# Nanobody substitutions against a partly acidic helical site

A binder at this site had to cover greasy side chains while accommodating the negative charges beside them. On the target, a pyridoxamine 5'-phosphate oxidase N-terminal domain-containing protein from Actinomycetes, a helix presented leucine, tryptophan and alanine among glutamates, next to a loop of prolines and aspartates. Nothing was tested at the bench; all structures and binding effects came from a model.

Target: MEDNTWTPPISPGKKALPEEVGLWLEARACPTVATVEPDGRPQLSVVWAHCTAQDVLFATVRGRRKYDNIVRNPHVTVLISPPDDQDHYVEIRGTAQIEGDGRELIDLLHERHRGTRPYPWDGPDDERVVVRVVPDRILVFHG

Starting nanobody: DVQLQASGGGSVQAGGSLRLSCVASQNISSFSFMGWYRQVPGSQRERVALILSKTTLYAGSVEGRFTISRDNAKNSIYLQMNNLKPEDSAVYYCRAYRGESYWGQGTQVTVSS

Folding the sequences together gives this model.
Amino acid sequence: MEDNTWTPPISPGKKALPEEVGLWLEARACPTVATVEPDGRPQLSVVWAHCTAQDVLFATVRGRRKYDNIVRNPHVTVLISPPDDQDHYVEIRGTAQIEGDGRELIDLLHERHRGTRPYPWDGPDDERVVVRVVPDRILVFHG
Amino acid sequence: DVQLQASGGGSVQAGGSLRLSCVASQNISSFSFMGWYRQVPGSQRERVALILSKTTLYAGSVEGRFTISRDNAKNSIYLQMNNLKPEDSAVYYCRAYRGESYWGQGTQVTVSS
Repeated sequence: MEDNTWTPPISPGKKALPEEVGLWLEARACPTVATVEPDGRPQLSVVWAHCTAQDVLFATVRGRRKYDNIVRNPHVTVLISPPDDQDHYVEIRGTAQIEGDGRELIDLLHERHRGTRPYPWDGPDDERVVVRVVPDRILVFHG
Repeated sequence: DVQLQASGGGSVQAGGSLRLSCVASQNISSFSFMGWYRQVPGSQRERVALILSKTTLYAGSVEGRFTISRDNAKNSIYLQMNNLKPEDSAVYYCRAYRGESYWGQGTQVTVSS
């Protein structure tokens, strides 16, 4: 059995994300995001995401379930694997920050995943926002 | 420590093919990704092809012409380069990543018109 060991957490301080995270997102991986419901249960959803050297970014709409959960409790977990490989993943535990206009981000993500822009499905009253996940713990698992 | 040995470069005419090989001194299944980069003198090293677990990424300029592959039993990756163009002339380097990068010494590819 190849090295299946859990890698110790990496404090996010001044360290960059593991380089494979950005490559997986470029290859159109779709992360799972966990937010915390009012009763403490995890709420999971699949998102398109982008990242900087340090943070994971996704776009949501003000008032949706994950938005409301994050406003109430900003602790989130992001799970990312390469497309077509469930045995290799990165778990990112972090603090979510809601940031301004997410239209540019959702357009970029739509173009990456569907080949066109702009993103066509927001209604006129939808307020698209950026969620920035600032990691405080990063775990790499390689099966 | 990880050692990577790249080979298979050479001179060919435009339209020709070459196959590059990169042999690692350690089990390649332990790397998060491996791949090929190339460099022309005076320029930065550029990404050509990566293999991530089961997914591949290619530079737009080589997509459809180059194929990266992996053979775990031989601790090797390969780059099959078809329909070569003068613009593909460069030193080709293999890379392996596991929290940090390891680089091979490079192999020269020269494509003449």

Numbering is sequential along each chain, not an antibody scheme. Each mutant was built on and compared with the working design, the best one up to that point. All substitutions were in the nanobody.

## Lysine in place of Ser29, tyrosine in place of Phe33

In CDR1, Ser29 had no steady contact, while Phe33 lay against target Glu19, Glu20 and Leu23. The mutant was predicted to bind far worse and was dropped. It had no reliable pose. The added hydroxyl may have suited this snug spot poorly, though the lysine could also have contributed.

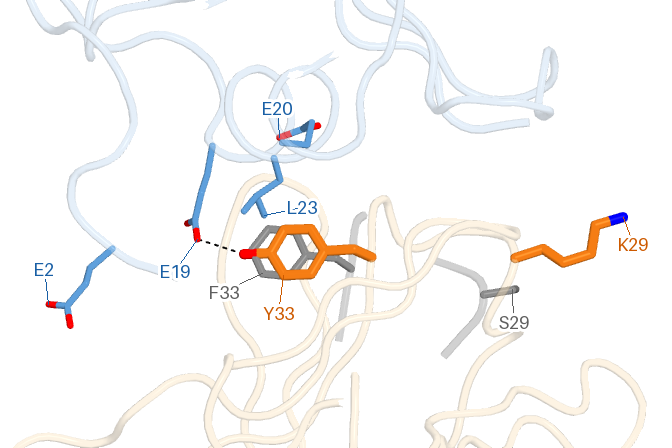
Tyrosine in place of Phe33 and lysine in place of Ser29, with old side chains gray, new ones orange and target Glu2, Glu19, Glu20 and Leu23 blue. Each close-up shows one of several predicted models, with close polar atoms joined by dashes; the discussion ignores those that don't recur across predictions.

## Arginine in place of Ser30, glutamine in place of Thr55

Ser30 grazed target His142, and Thr55 in CDR2 hydrogen-bonded to the backbone of target Pro83. Predicted affinity rose, and this mutant became the working design.

Gln55 rested on target Ala27 and Pro83, while Arg30 brushed target Glu2, Asp3 and His142. Nanobody Ser53 also gained contact with target Pro82, and Arg98 with His142. Glutamine's reach from loop to helix may have helped, as may a positive charge near acidic residues.

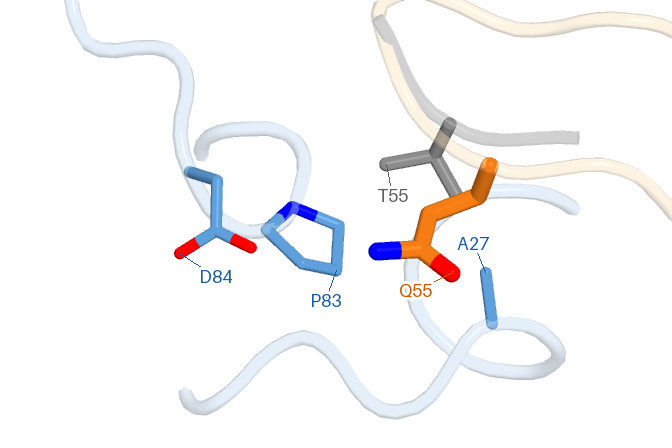
Glutamine in place of Thr55, with target Ala27, Pro83 and Asp84.

## Threonine in place of Ser53, isoleucine in place of Gln55

Ser53 touched target Pro82 and hydrogen-bonded to Asp85, while Gln55 spanned target Ala27 and Pro83. This pair ranked worse and was not kept. Thr53 touched only Asp85, without the hydrogen bond, and Ile55 added target Asp84 to its neighbors. The lost bond or a greasy group beside a carboxylate could have been the cost.

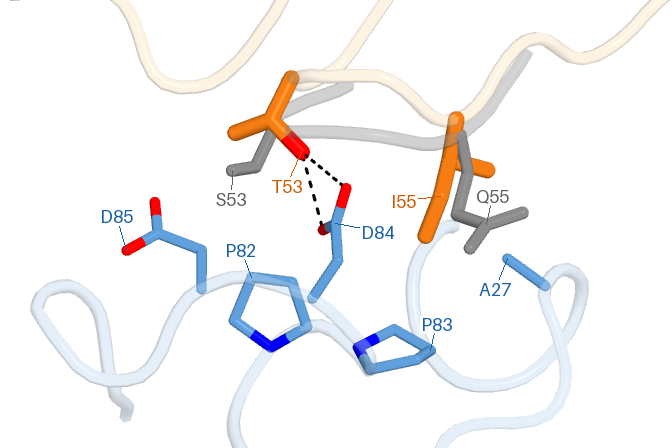
Isoleucine in place of Gln55 and threonine in place of Ser53, with target Ala27, Pro82, Pro83, Asp84 and Asp85.

## Arginine in place of Leu57, asparagine in place of Arg95

Leu57 in CDR2 covered target Leu23, Glu26 and Ala27, and Arg95 in CDR3 formed a salt bridge with target Glu19. Computed binding went down sharply, so both residues stayed. The model could not place the mutant with confidence, plausibly because a hydrophobic contact and a charge pair were removed together.

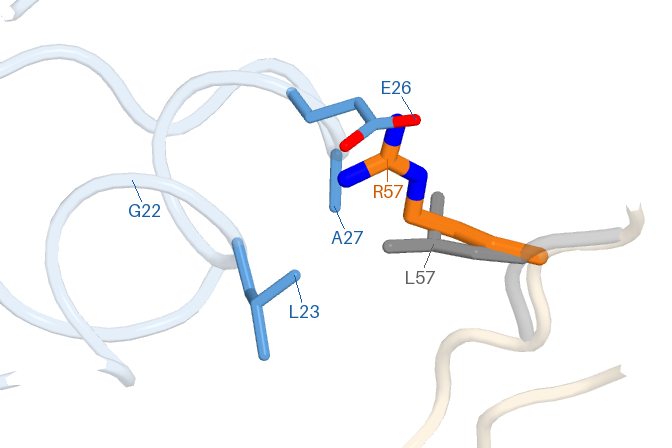
Arginine in place of Leu57, laid onto the earlier design's pose, with target Leu23, Glu26 and Ala27.

## Arginine in place of Ser32, isoleucine in place of Leu50, threonine in place of Ser53

Ser32 hydrogen-bonded to target Glu20 and His142, Leu50 touched target Leu23, and Ser53 met target Pro82 and Asp85. The predicted effect was positive, and all three substitutions were carried forward.

Arg32 formed a salt bridge with Glu20, and Ile50 stayed on Leu23. Thr53 only skimmed target Asp85 and His88, and nanobody Arg98 left His142. The new charge pair was the likeliest source of the gain, although it was not tested alone.

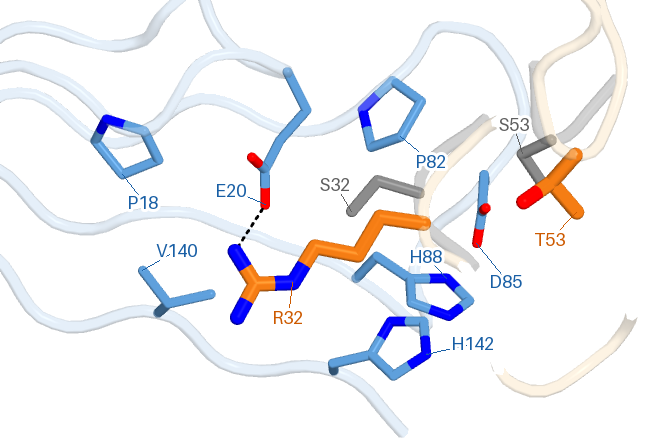
Arginine in place of Ser32 and threonine in place of Ser53, with target Glu20, Pro82, Asp85, His88 and His142.

## Serine in place of Arg32, leucine in place of Ile50, serine in place of Glu100

Arg32 paired with target Glu20, Ile50 touched target Leu23, and Glu100 in CDR3 had no lasting partner. Predicted affinity fell, leaving the working design unchanged.

The pose shifted, and Ser32 made hydrogen bonds to target Glu20 and His142 instead of a salt bridge. Leu50 still met Leu23, and Ser100 stayed free. Nanobody Thr53 gained a hydrogen bond to target Asp85 and Arg98 returned to His142, but these apparently did not make up for the charge pair.

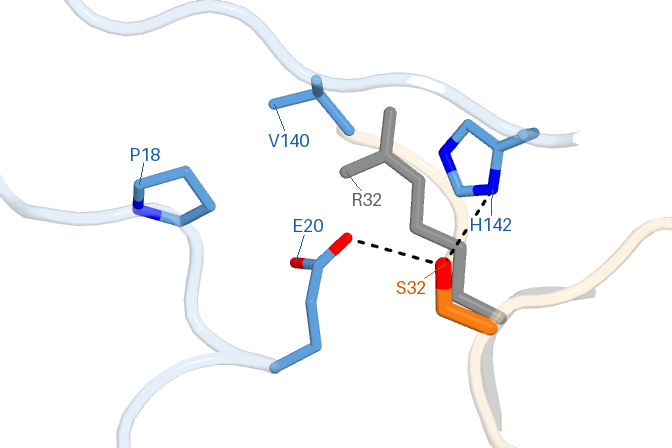
Serine in place of Arg32, with target Pro18, Glu20, Val140 and His142.

## Glycine in place of Arg30, leucine in place of Ile50, glutamine in place of Glu100

Arg30 lightly touched target His142, Ile50 sat on target Leu23, and Glu100 made no steady contact. The mutant ranked far worse and was discarded. No dependable pose emerged, which the old contacts did not explain, since leucine had served at position 50 before. Glycine might have loosened CDR1.

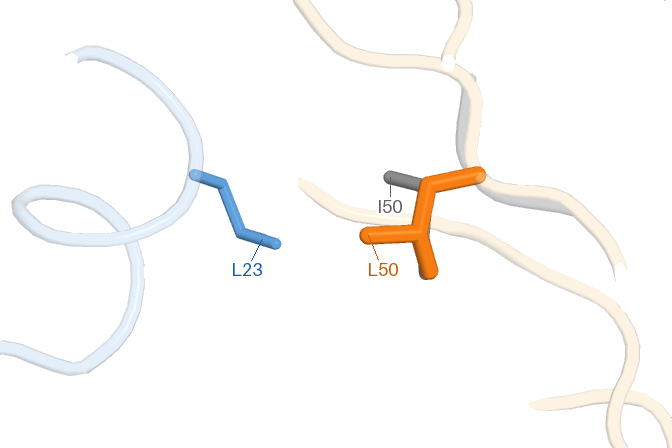
Leucine in place of Ile50, laid onto the earlier design's pose, with target Leu23.

## Tyrosine in place of Leu57, arginine in place of Ser101

Leu57 lay across target Leu23, Glu26 and Ala27, whereas Ser101 in CDR3 had no regular contact. The predicted effect was strongly negative, and neither substitution was kept. The pose was uncertain. A rigid ring may have fitted the helix less well than leucine, though the arginine could not be excluded as a cause.

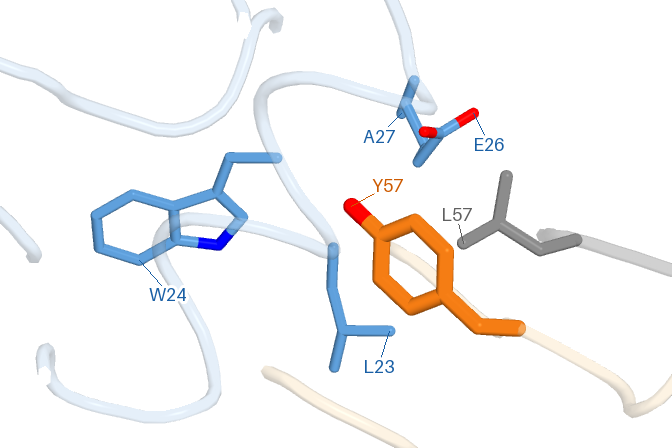
Tyrosine in place of Leu57, with target Leu23, Trp24, Glu26 and Ala27.

## Tyrosine in place of Phe33, tyrosine in place of Ser101

Phe33 nestled among target Glu19, Glu20 and Leu23, and Ser101 lacked a steady partner. Computed binding dropped steeply, and the mutant was set aside. It had no trustworthy pose. Tyr33 had now fared badly with two different companions, suggesting that there was little room for its hydroxyl.

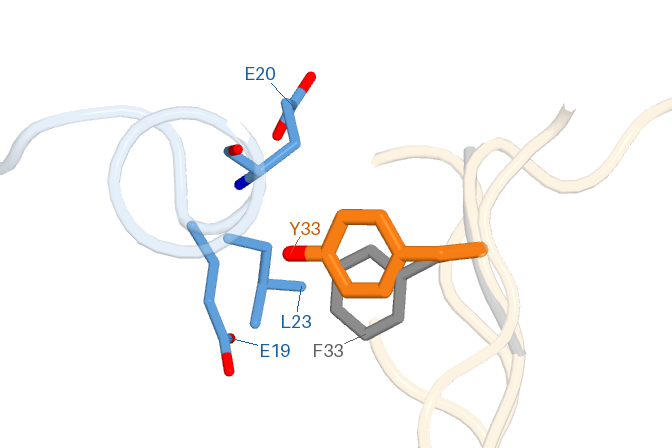
Tyrosine in place of Phe33, laid onto the earlier design's pose, with target Glu19, Glu20 and Leu23.

## Glycine in place of Leu52, aspartate in place of Thr53, methionine in place of Leu57

In CDR2, Leu52 pressed on target Leu23 and Trp24, Thr53 grazed target Asp85 and His88, and Leu57 covered target Leu23, Glu26 and Ala27. This combination was predicted to bind much worse and was rejected. Its placement was unreliable. Glycine probably left the hydrophobic patch uncovered, and aspartate may have repelled Asp85, so methionine's own effect was unclear.

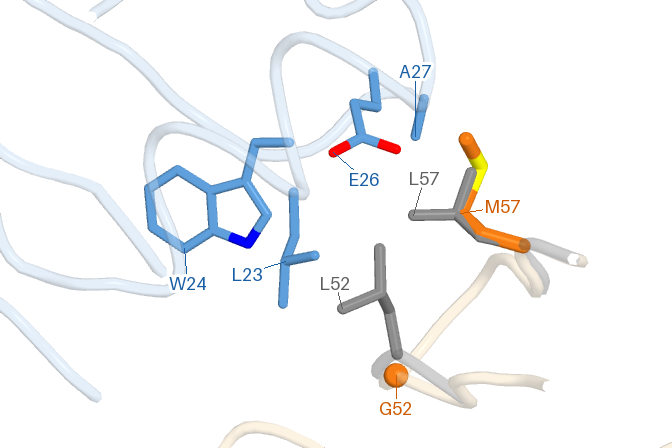
Methionine in place of Leu57 and glycine in place of Leu52, laid onto the earlier design's pose, with target Leu23, Trp24, Glu26 and Ala27.

## Histidine in place of Lys54, arginine in place of Leu57

Lys54 in CDR2 hydrogen-bonded to the backbone of target Asp84, and Leu57 rested on target Leu23, Glu26 and Ala27. Predicted affinity fell a long way, and the working design stood.

His54 leaned on target Asp85 without that bond. Arg57 formed a salt bridge with Glu26 but left Leu23 and Ala27, which also lost nanobody Ile50 and Gln55, respectively. Ser29 and Arg32 gained contacts with target His142 and Val140. A new charge pair seemed a poor trade for hydrophobic cover.

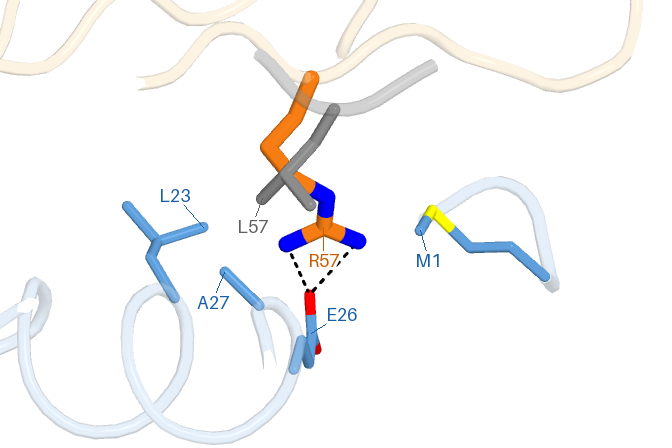
Arginine in place of Leu57, with target Met1, Leu23, Glu26 and Ala27.

## Lysine in place of Arg95, asparagine in place of Arg98

Arg95 paired with target Glu19, while Arg98, also in CDR3, had no stable contact. Computed binding went up, making this the working design.

Lys95 preserved the salt bridge, and Asn98 remained free. The nanobody's Ser29 backbone gained a hydrogen bond to target His142, Arg32 reached target Val140, and framework Arg47 met target Leu23. The smaller side chains may have let the nanobody settle closer, though neither could be credited alone.

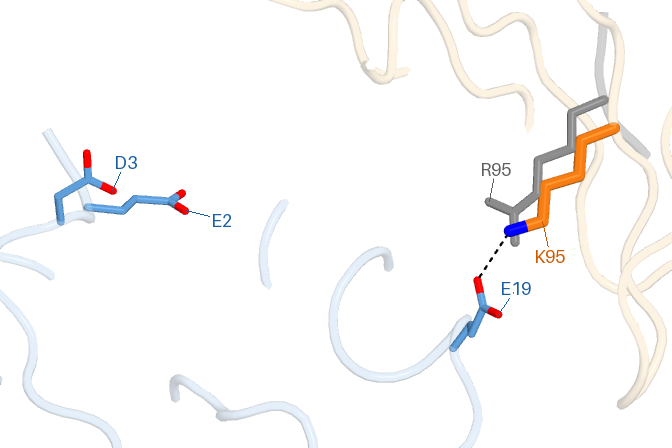
Lysine in place of Arg95, with target Glu2, Asp3 and Glu19.

## Glycine in place of Phe33, glutamine in place of Leu57

Both old residues touched target Leu23, with Phe33 also meeting target Glu19 and Glu20, and Leu57 meeting Glu26 and Ala27. The mutant ranked much worse and was not retained. The model found no convincing pose, probably because Leu23 lost two hydrophobic partners at once.

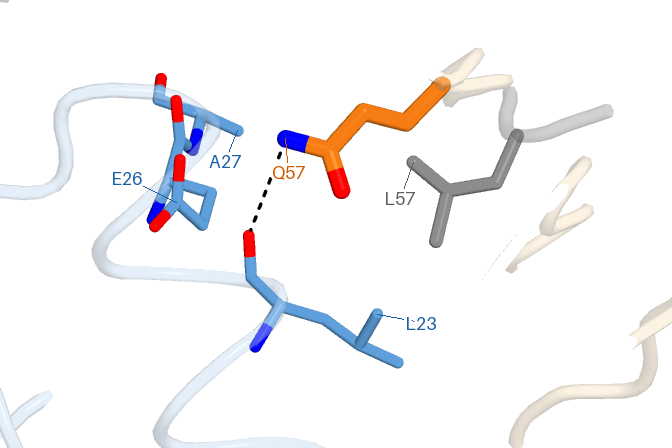
Glutamine in place of Leu57, with target Leu23, Glu26 and Ala27.

## Valine in place of Leu57, leucine in place of Tyr97

Leu57 spanned target Leu23, Glu26 and Ala27. Tyr97 in CDR3 lay against target Glu19 and hydrogen-bonded to its backbone. The predicted effect was large and negative, so both were left as they were. No pose was well supported. Valine may have been too short, and leucine lacked tyrosine's hydrogen-bonding hydroxyl.

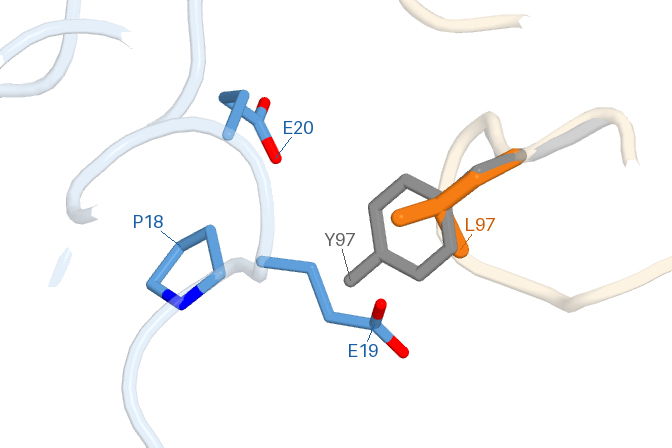
Leucine in place of Tyr97, laid onto the earlier design's pose, with target Pro18, Glu19 and Glu20.

## Leucine in place of Phe31, isoleucine in place of Phe33, isoleucine in place of Leu52

Phe31 brushed target His142, Phe33 contacted target Glu19, Glu20 and Leu23, and Leu52 lay on target Leu23 and Trp24. The mutant was predicted to bind far worse and was dropped.

Leu31 made no steady contact, Ile52 kept both partners, and Ile33 no longer reached Leu23. Nanobody Ile50 also left Leu23, and Gln55 lost target Ala27 and a hydrogen bond to the Pro83 backbone. Arg32 gained target His88 and His142, and Thr53 bonded to His88. Shape seemed to matter as well as greasiness.

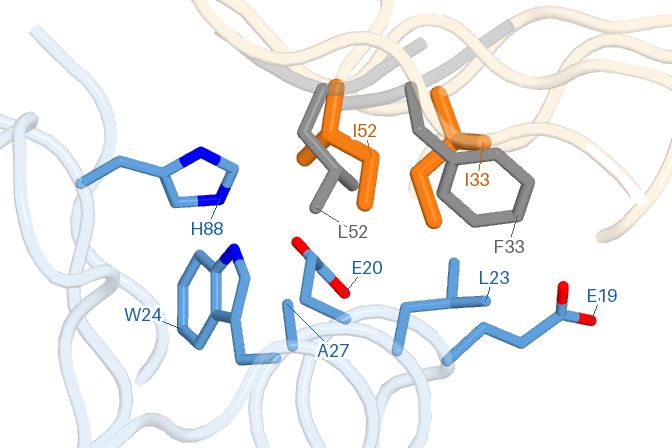
Isoleucine in place of both Phe33 and Leu52, with target Glu19, Glu20, Leu23 and Trp24.

## The resulting design

The best design carried Arg30, Arg32, Ile50, Thr53, Gln55, Lys95 and Asn98. It ranked far better than the start, with a confidently modelled interface.

Final nanobody: DVQLQASGGGSVQAGGSLRLSCVASQNISRFRFMGWYRQVPGSQRERVAIILTKQTLYAGSVEGRFTISRDNAKNSIYLQMNNLKPEDSAVYYCKAYNGESYWGQGTQVTVSS

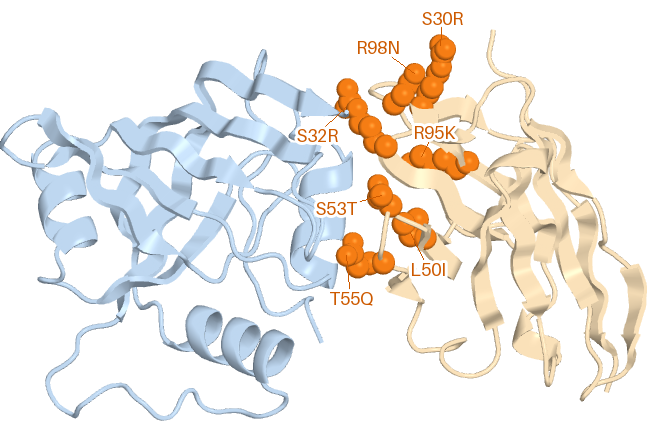
The final complex, with the target pale blue, the nanobody pale orange and side chains that differ from the start as orange spheres.

## What the predictions favored

The predictions favored hydrophobic cover over target Leu23, supplied by nanobody Phe33, Ile50, Leu52 and Leu57, with Leu52 also on target Trp24. Around this core they favored positive charges: nanobody Arg32 for target Glu20, Lys95 for Glu19 and Arg47 for Glu26. Polar groups completed the rim, with nanobody Tyr97 and Ser101 hydrogen-bonding to target Glu19, Lys54 and Gln55 to the backbone of the Pro83–Asp84 loop, and the Ser29 backbone to His142.

The main thing to avoid was replacing Phe33 or Leu57. Every mutant that did so ranked far worse, even with similar side chains, although each carried other substitutions too. Stripping the side chain from position 52, the charge from 32 or 95, or the tyrosine from 97 also accompanied predicted losses. Added charge appeared useful beside the hydrophobic patch, provided the patch stayed covered.